The target is a DinB family protein from Bacillaceae.

Target sequence: MRTKDEILVQYASIDNILQSLLNLNDQIWFIPIQLDKWSTSEIVAHILFWDRFILERLLLLQSQKCLTKANINVDAFNRKSANYAKSGVVKDELIQQFKEARFNLIHFLEAFSEEDFSKIYMIQDKNQSLQDYMNAMVDHDNFHFNQITTFLIEKGHY

Starting binder sequence: DDDDDDIDDDDLIDELVSLYKMFVGDPPNPSDEEVENAAANNPDFRRFLIYFGGFSESQIRRALRLLRRRRRR

Here is the predicted structure of the unmutated complex.
């Protein structure tokens, strides 16, 4: 279980991978990482949309002191982010949007005291802390960055 | 746990599959084997089920039993 500071460090540790993606040719950026899988572009859009989603949920938690379970159409969520990656958005613009979303999320998380981060709320219909919730979100983030780095290493780009 | 058994079997499986798809992002139609393997063996996905998805440990065990029965058909 990561502390608040460990979560923030983990989320902020993206400079090297983002620099590699900026240098990546468009062919590699757009091809699927495996047969019937997303491309790197789609994965970056997915985590961009996730960061925006998490921030919206944290704003609700801060204002309402609880967070009911979101009713999300998962297929629509996944399609929307993947389609955005294929919409004609330029790679550098998508990466910049992700950097901004990640910065905003980190900045908002930094504003929680250690006490508030460890405090028990009703989050997603369960009594848990922000620490618990954000550990699960970092685990999801790591899953997707591992997909990207594994692919880039296989292609000789990381 | 009796309160964990209030959710319908089909609804429990549908929610598990939805959370799996939200976690991995693709493929859009995962196999029962892929979902079962993740719920049983991937601690990151299990934490996601609990802290994001609101699953209890007993609901995870029940969903695994249900998926295993479906594979035996």
């Amino acid at each position: 279980m990561r502390t608040k500071d460990e979560i923030l460090v983990q989320y902020a540790s993206i400079d090297n991978i983002l620099q590699s993606l900026l240098n990546l040719n468009d062919q590699i950026w757009f091809i699927p990482i495996q047969l019937d899988k997303w491309s790197t572009s789609e994965i970056v859009a997915h985590i961009l949309f996730w960061d925006r989603f998490i921030l919206e949920r944290l704003l609700l938690l801060q204002s309402q002191k609880c967070l009911t379970k979101a009713n999300i159409n998962v297929d629509a969520f996944n399609r929307k982010s993947a389609n955005y990656a294929k919409s004609g958005v330029v790679k550098d613009e998508l990466i910049q949007q992700f950097k901004e979303a990640r910065f905003n999320l980190i900045h908002f998380l930094e504003a929680f005291s250690e006490e508030d981060f460890s405090k028990i709320y009703m989050i997603q219909d369960k009594n848990q802390s922000l620490q618990d919730y954000m550990n699960a979100m970092v685990d999801h983030d790591n899953f997707h960055f591992n997909q990207i780095t594994t692919f880039l290493i296989e292609k000789g780009h990381y | 746990d009796d309160d964990d058994d209030d959710i319908d079997d089909d609804d429990l499986i549908d929610e598990l599959v939805s959370l799996y798809k939200m976690f991995v992002g693709d493929p859009p139609n995962p196999s029962d084997e892929e979902v079962e393997n993740a719920a049983a063996n991937n601690p990151d996905f299990r934490r996601f089920l609990i802290y994001f998805g609101g699953f209890s440990e007993s609901q995870i065990r029940r969903a695994l039993r249900l998926l295993r029965r479906r594979r035996r058909r």

All structures and binding outcomes described here were computed, not measured.

## Design 1: F52E

In the binder's third helix, Phe52 lay against the target's Trp50, Phe53, Tyr133 and Met137. With F52E, the design ranked far lower than the starting binder, which remained the current lead. Glu52 formed a salt bridge with target Arg57 and hydrogen bonds to Gln124 and Tyr133, but lost Trp50 and Phe53. The polar bonds probably could not repay the cost of putting a charge among hydrophobic side chains.

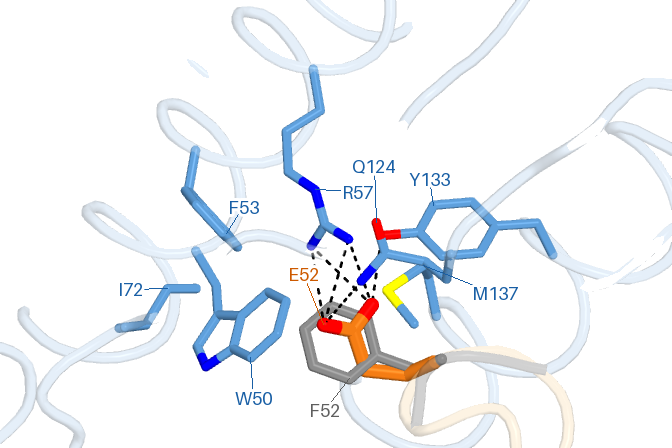
F52E near target Trp50, Phe53, Arg57 and Tyr133, with the old side chain gray, the new one orange and target residues blue. The close-ups each come from a single predicted structure, whose polar contacts are dashed; the discussion ignores those that don't recur across predictions.

## Design 2: F23A, R47I, F48Y

Binder Phe23 rested on target His140 and Phe143, Arg47 paired with target Asp139, and Phe48 touched target Trp50 and Met137. Swapping all three ranked far lower than the current lead. No reliable binding arrangement was predicted. Losing a ring, losing a salt bridge or burying a hydroxyl could each have contributed.

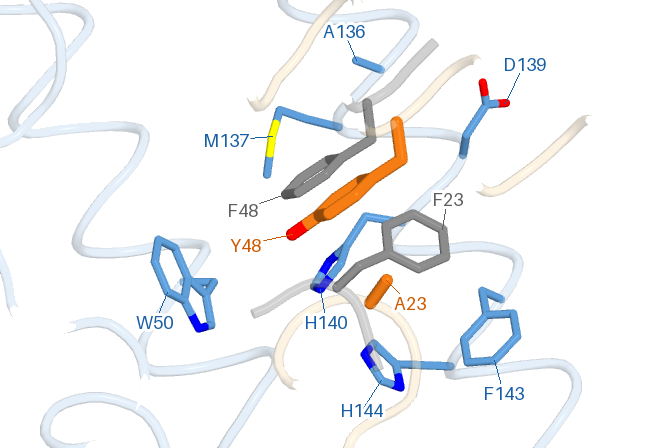
F23A and F48Y among target Trp50, Met137, His140 and Phe143.

## Design 3: P27Y

Pro27, in a binder loop, only grazed target Asp36 and Lys37. P27Y left the ranking about the same. Tyr27 leaned on Lys37, while binder Gly25 lost its backbone hydrogen bond to target Asn78, so small gains and losses may have cancelled.

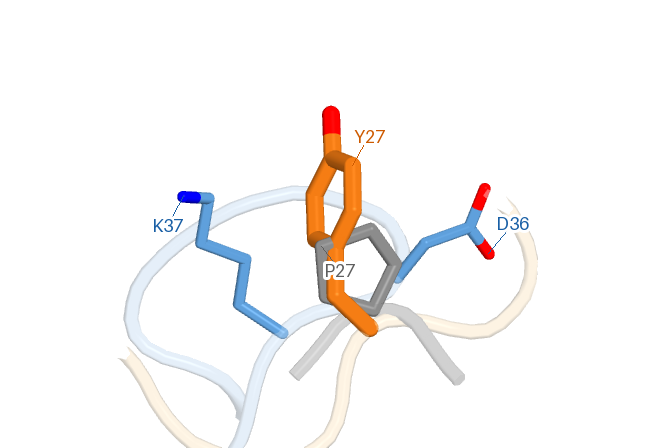
P27Y beside target Asp36 and Lys37.

## Design 4: M22F, F23V, F48M

Met22, in the binder's first helix, touched target Trp50, Ile72 and Val74. It was swapped along with Phe23 and Phe48, whose partners included target Phe143 and Trp50, respectively. The result ranked far lower. Phe22 reached further, to target Phe53 and Phe77, but Val23 lost Phe143, and Met48 shifted to target Ala136 and His140. Removing the original rings plausibly outweighed adding a new one.

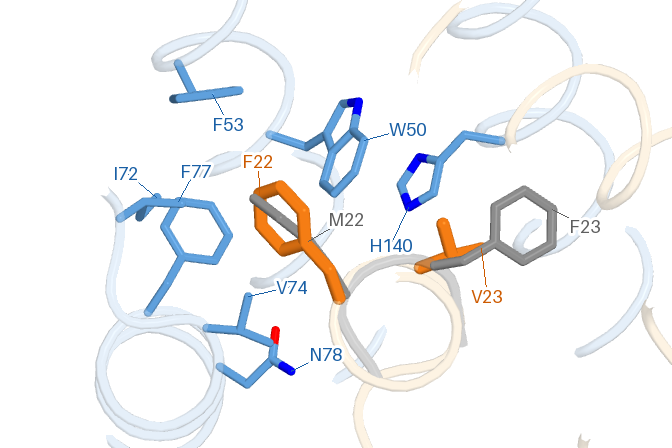
M22F and F23V with target Trp50, Phe53, Phe77 and His140.

## Design 5: F48R

This swap replaced the third-helix ring that met target Trp50 and Met137 with arginine. It ranked far lower, and the binder could not be placed with confidence. This nonpolar patch probably offers little compensation for stripping water from a charged group.

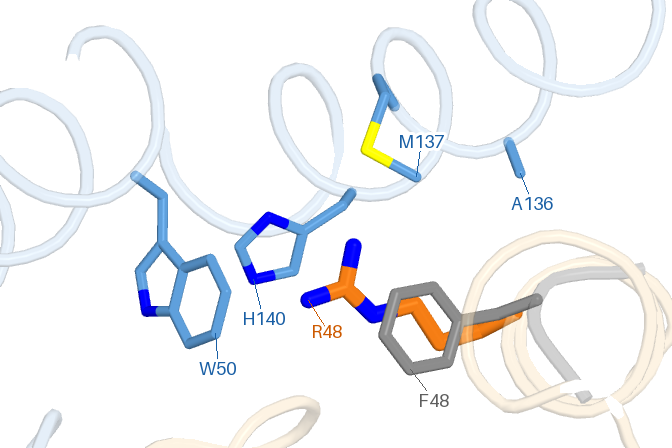
F48R near target Trp50, Ala136, Met137 and His140.

## Design 6: K21Y, M22Q, G25Q

Binder Lys21 formed a salt bridge with target Asp75, Met22 sat against the target's Trp50 patch, and the Gly25 backbone bonded to target Asn78. Together, the swaps ranked far lower. The predicted complex was too uncertain to interpret, though the lost charge, a polar residue at 22 and a less flexible loop were all possible causes.

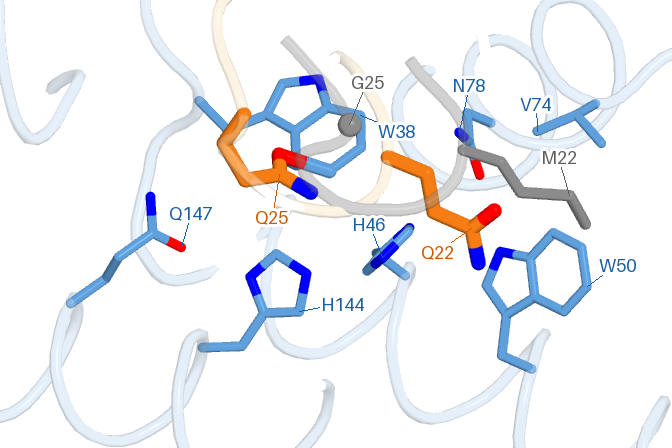
M22Q and G25Q with target Trp38, Trp50, Val74 and Asn78.

## Design 7: E15M, Y51F, F52N

Binder Glu15 paired with target Lys69, Tyr51 lay along target Gln128 and Asp132, and Phe52 occupied the target's aromatic cluster. This combination ranked far lower and gave no dependable pose. Replacing Phe52 with a small polar residue was a likely cause, although its effect was not isolated.

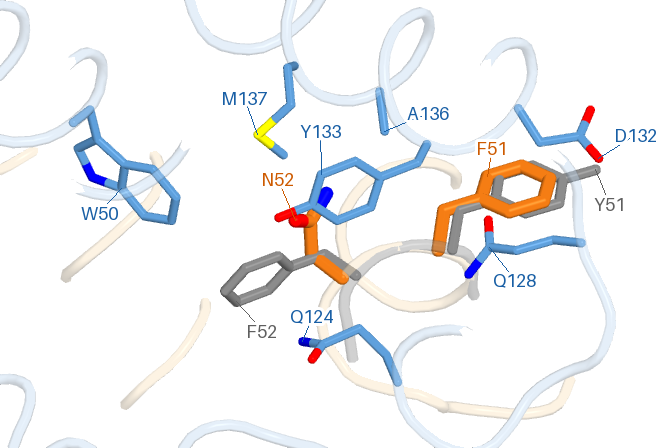
Y51F and F52N near target Trp50, Gln128, Asp132 and Tyr133.

## Design 8: F52T

Threonine replaced the binder ring that spanned target Trp50, Phe53, Tyr133 and Met137. The design ranked far lower than the current lead. Thr52 kept the backbone hydrogen bond to target Gln124, but its packing shrank to Met137. Since an uncharged residue also fared badly, the missing ring probably mattered in its own right.

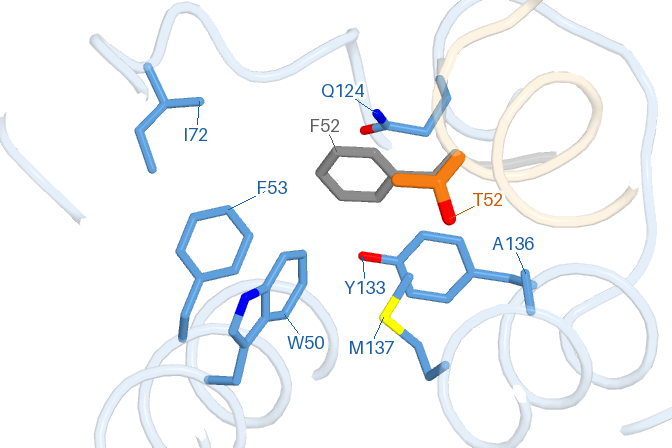
F52T amid target Trp50, Phe53, Tyr133 and Met137.

## Design 9: M22V

M22V shortened the binder side chain touching target Trp50, Ile72 and Val74. The ranking was essentially unchanged, and the swap was not kept. Val22 gave up Ile72 but gained a backbone hydrogen bond to target His140, perhaps an even trade.

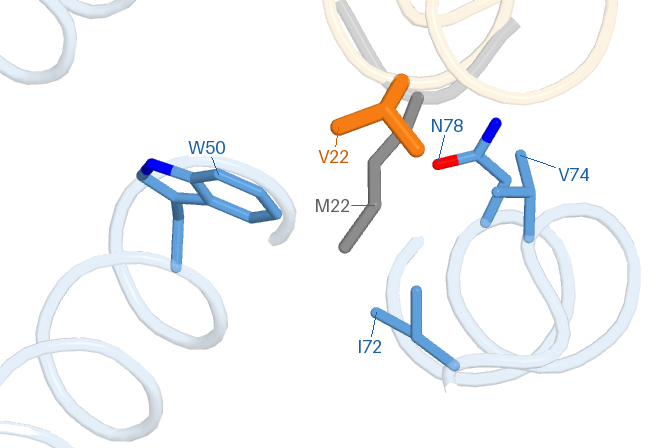
M22V beside target Trp50, Ile72 and Val74.

## Design 10: D26G

In the binder loop, Asp26 made a salt bridge with target Lys37 and a hydrogen bond to the backbone of target Trp38. D26G ranked about level with the current lead, which stayed in place. Gly26 merely brushed Trp38, and binder Gly25 lost its bond to target Asn78. Binder Glu34 took over the pairing with Lys37, which may have compensated.

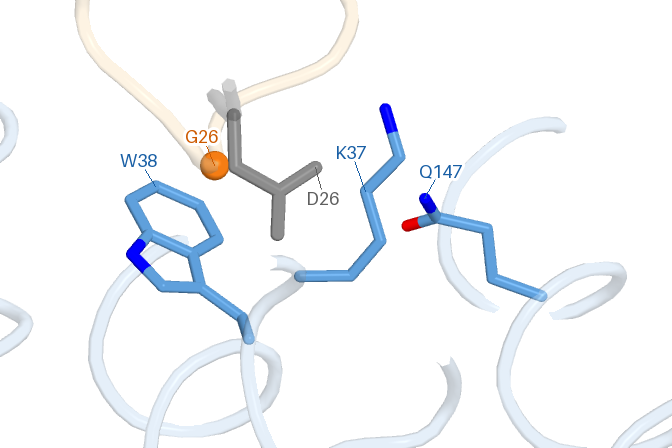
D26G near target Lys37, Trp38 and Gln147.

## Design 11: E15P, S18H, F52L

On the binder's first helix, Glu15 paired with target Lys69 and Ser18 skimmed target Val74; on its third, Phe52 met the aromatic cluster. Changing all three ranked far lower, with no trustworthy placement on the target. Proline may have disturbed the helix, and leucine may have filled the ring's space poorly.

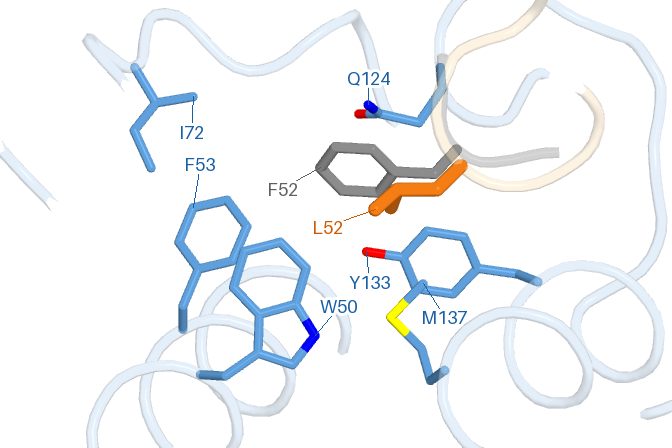
F52L among target Trp50, Phe53, Tyr133 and Met137.

## Design 12: E15R, F48Y, Y51F

These swaps reversed the binder charge facing target Lys69, added a hydroxyl near target Trp50 and removed one near target Asp132. The design ranked far lower. Both rings kept their partners, but Arg15 put a positive charge beside Lys69, and binder Gly53 and Gly25 lost their backbone bonds to target Lys69 and Asn78. Repulsion was a plausible cause, though a cost from either ring swap could not be excluded.

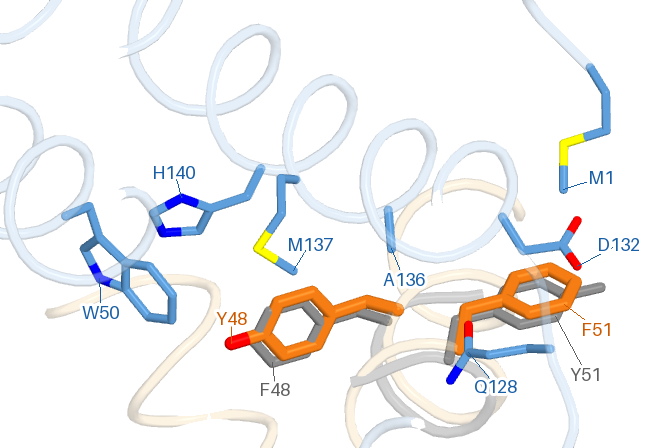
Y51F and F48Y with target Trp50, Gln128, Asp132 and Met137.

## Design 13: F23L

Binder Phe23 pressed against target His140 and Phe143, with backbone hydrogen bonds to His140 and His144. Leucine here was enough to rank the design far lower. Leu23 touched the same side chains but lost the bond to His140. The flat ring may both cover this surface better and hold the backbone in position.

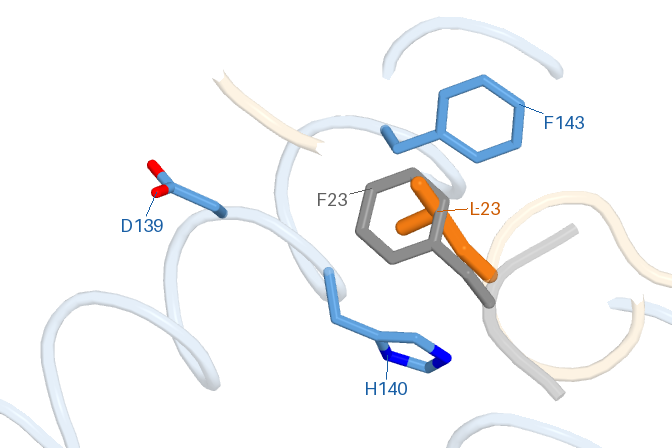
F23L beside target Asp139, His140 and Phe143.

## Design 14: F52Y

F52Y added a hydroxyl to the binder ring seated among target Trp50, Phe53, Tyr133 and Met137. It ranked on a par with the current lead and was not carried forward. Tyr52 retained those contacts and also lay against target Gln124. Set beside glutamate and threonine, this suggested that the site favors an aromatic ring.

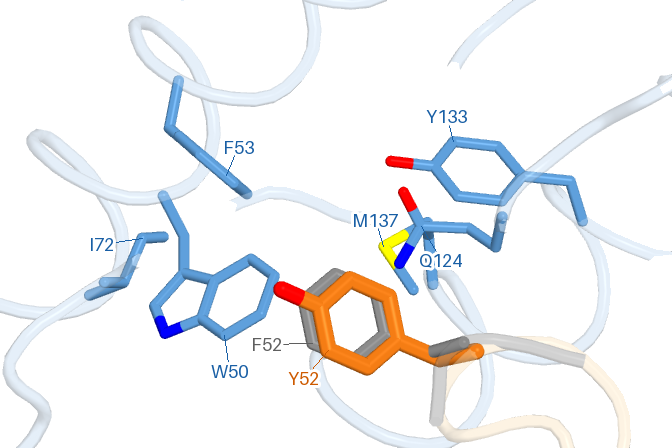
F52Y with target Trp50, Phe53, Gln124 and Tyr133.

## Design 15: K21R, G25N, F55M

Binder Lys21 paired with target Asp75, both it and Gly25 made backbone bonds to target Asn78, and Phe55 scarcely reached target Lys126. The design ranked lower. Arg21 kept the salt bridge, Met55 stayed peripheral, and Asn25 met target Lys37, Trp38 and Gln147. However, the Asn78 bonds disappeared, as did the contact of binder Phe48 with target Trp50 and the bond from binder Phe23 to target His140. The new loop contacts may have come at the expense of central ones.

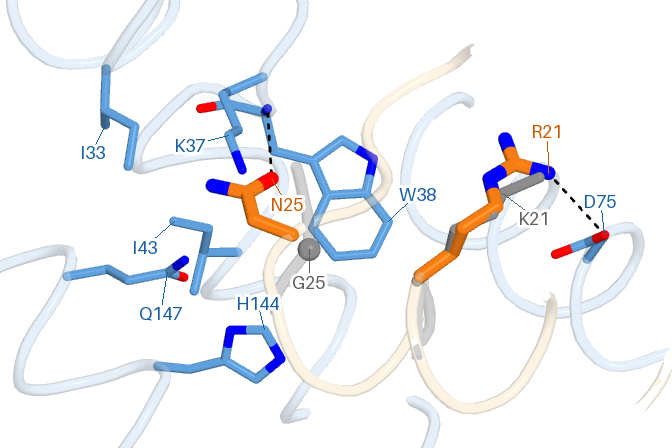
G25N and K21R near target Lys37, Trp38, Asp75 and Gln147, with the old binder overlaid on the new pose.

## Design 16: V24I, F48L, Y51H

Binder Val24 touched target Phe143, Phe48 met target Trp50 and Met137, and Tyr51 lay on target Gln128 and Asp132. The swapped design ranked far lower. Ile24 and His51 added hydrogen bonds to target Gln147 and Gln128, but Leu48 hardly reached the target, and binder residues 21 to 23 lost contacts. Weaker packing at 48 seemed the likeliest cause, though it was not isolated.

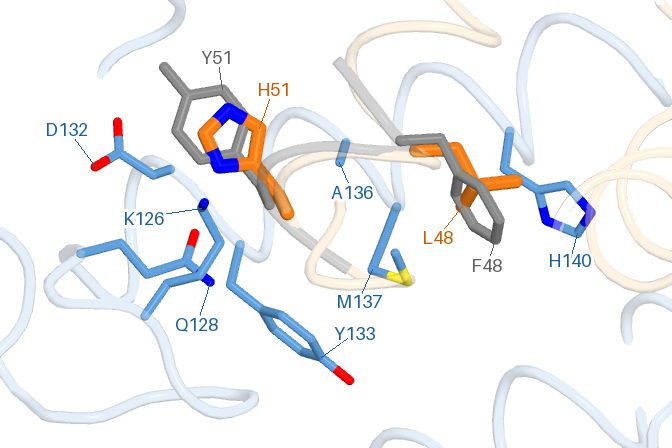
Y51H and F48L near target Gln128, Asp132, Met137 and His140.

## Design 17: D26G, D44E, F55L

Binder Asp26 engaged target Lys37 and Trp38, Asp44 sat against the like-charged target Asp139, and Phe55 grazed target Lys126. This design ranked higher and became the current lead, carrying all three swaps forward. Gly26 and Leu55 made only glancing contact, Glu44 remained beside Asp139, and binder Gly25 lost its bond to target Asn78. The contacts did not explain the gain. D26G alone had been neutral, pointing to the other swaps or the combination.

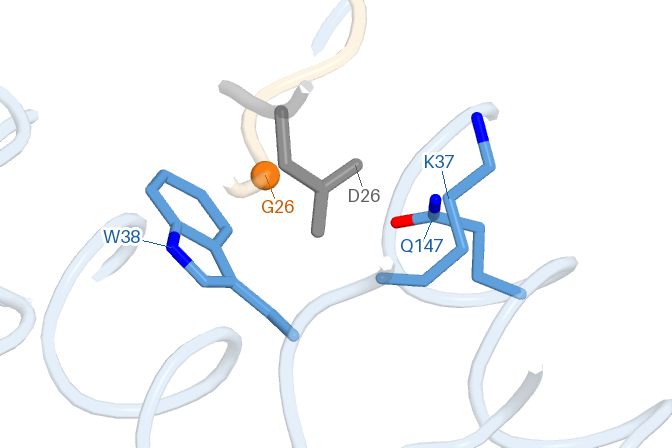
D26G beside target Lys37, Trp38 and Gln147.

## Design 18: P27T

In the current lead, binder Pro27 rested against target Asp36 and Lys37. P27T ranked about the same and was set aside. Thr27 kept only a faint touch on Lys37, suggesting that packing here contributed little.

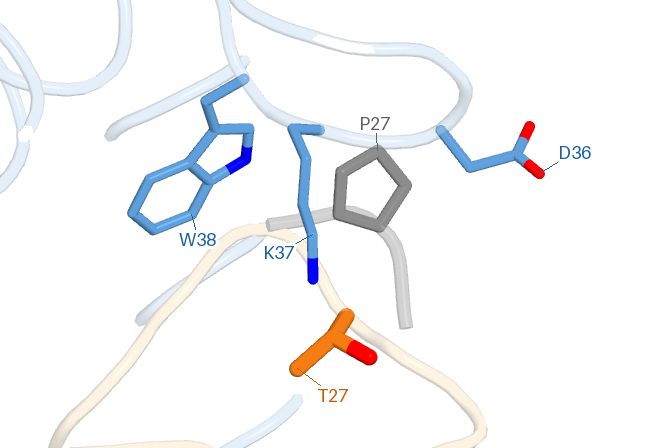
P27T near target Asp36, Lys37 and Trp38.

## Design 19: M22V

Binder Met22 still touched target Trp50, Ile72 and Val74, and now also made backbone hydrogen bonds to target His46 and His140. With M22V, the design ranked higher and took over as the current lead. Val22 kept all of these except Ile72, while binder Val24 gained a backbone bond to target Gln147 and binder Phe48 reached target Ala136. The shorter side chain may have let its neighbors settle closer. Because the same swap had been neutral in design 9, the benefit apparently depended on the swaps adopted since.

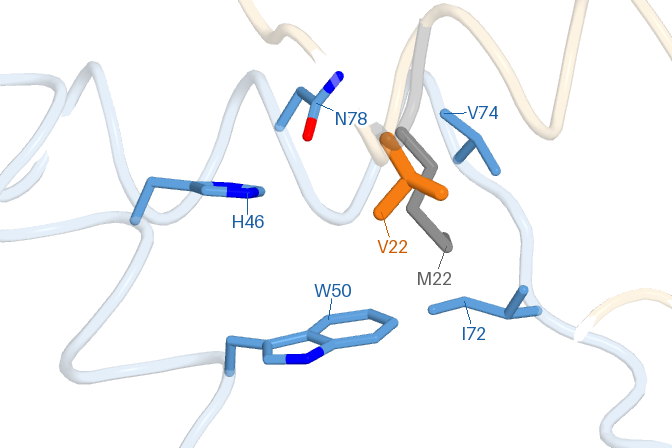
M22V with target His46, Trp50, Ile72 and Val74.

## The final design and the target's preferences

Design 19 was the best overall, carrying M22V, D26G, D44E and F55L. It ranked higher than the start, and its interface was predicted with confidence.

Final binder sequence: DDDDDDIDDDDLIDELVSLYKVFVGGPPNPSDEEVENAAANNPEFRRFLIYFGGLSESQIRRALRLLRRRRRR

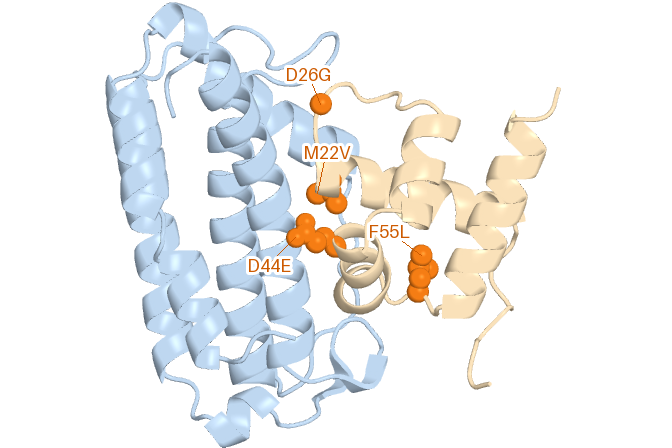
The final complex, with the target pale blue, the binder pale orange and side chains that differ from the start as orange spheres.

The predictions favored three aromatic anchors on the binder: Phe23 against target His140 and Phe143, Phe48 against target Trp50 and Met137, and phenylalanine or tyrosine at 52 in the target's aromatic cluster. Binder position 22 suited a hydrophobic residue, with valine preferred once Gly26, Glu44 and Leu55 were present. Binder Glu15, Lys21 and Arg47 complemented target Lys69, Asp75 and Asp139, although none was tested alone. Loop positions 26 and 27 tolerated the swaps tried.

The predictions argued against smaller or charged replacements for the anchors and, less firmly, against a positive charge facing target Lys69. Added hydrogen bonds did not rescue any design that had given up an anchor ring.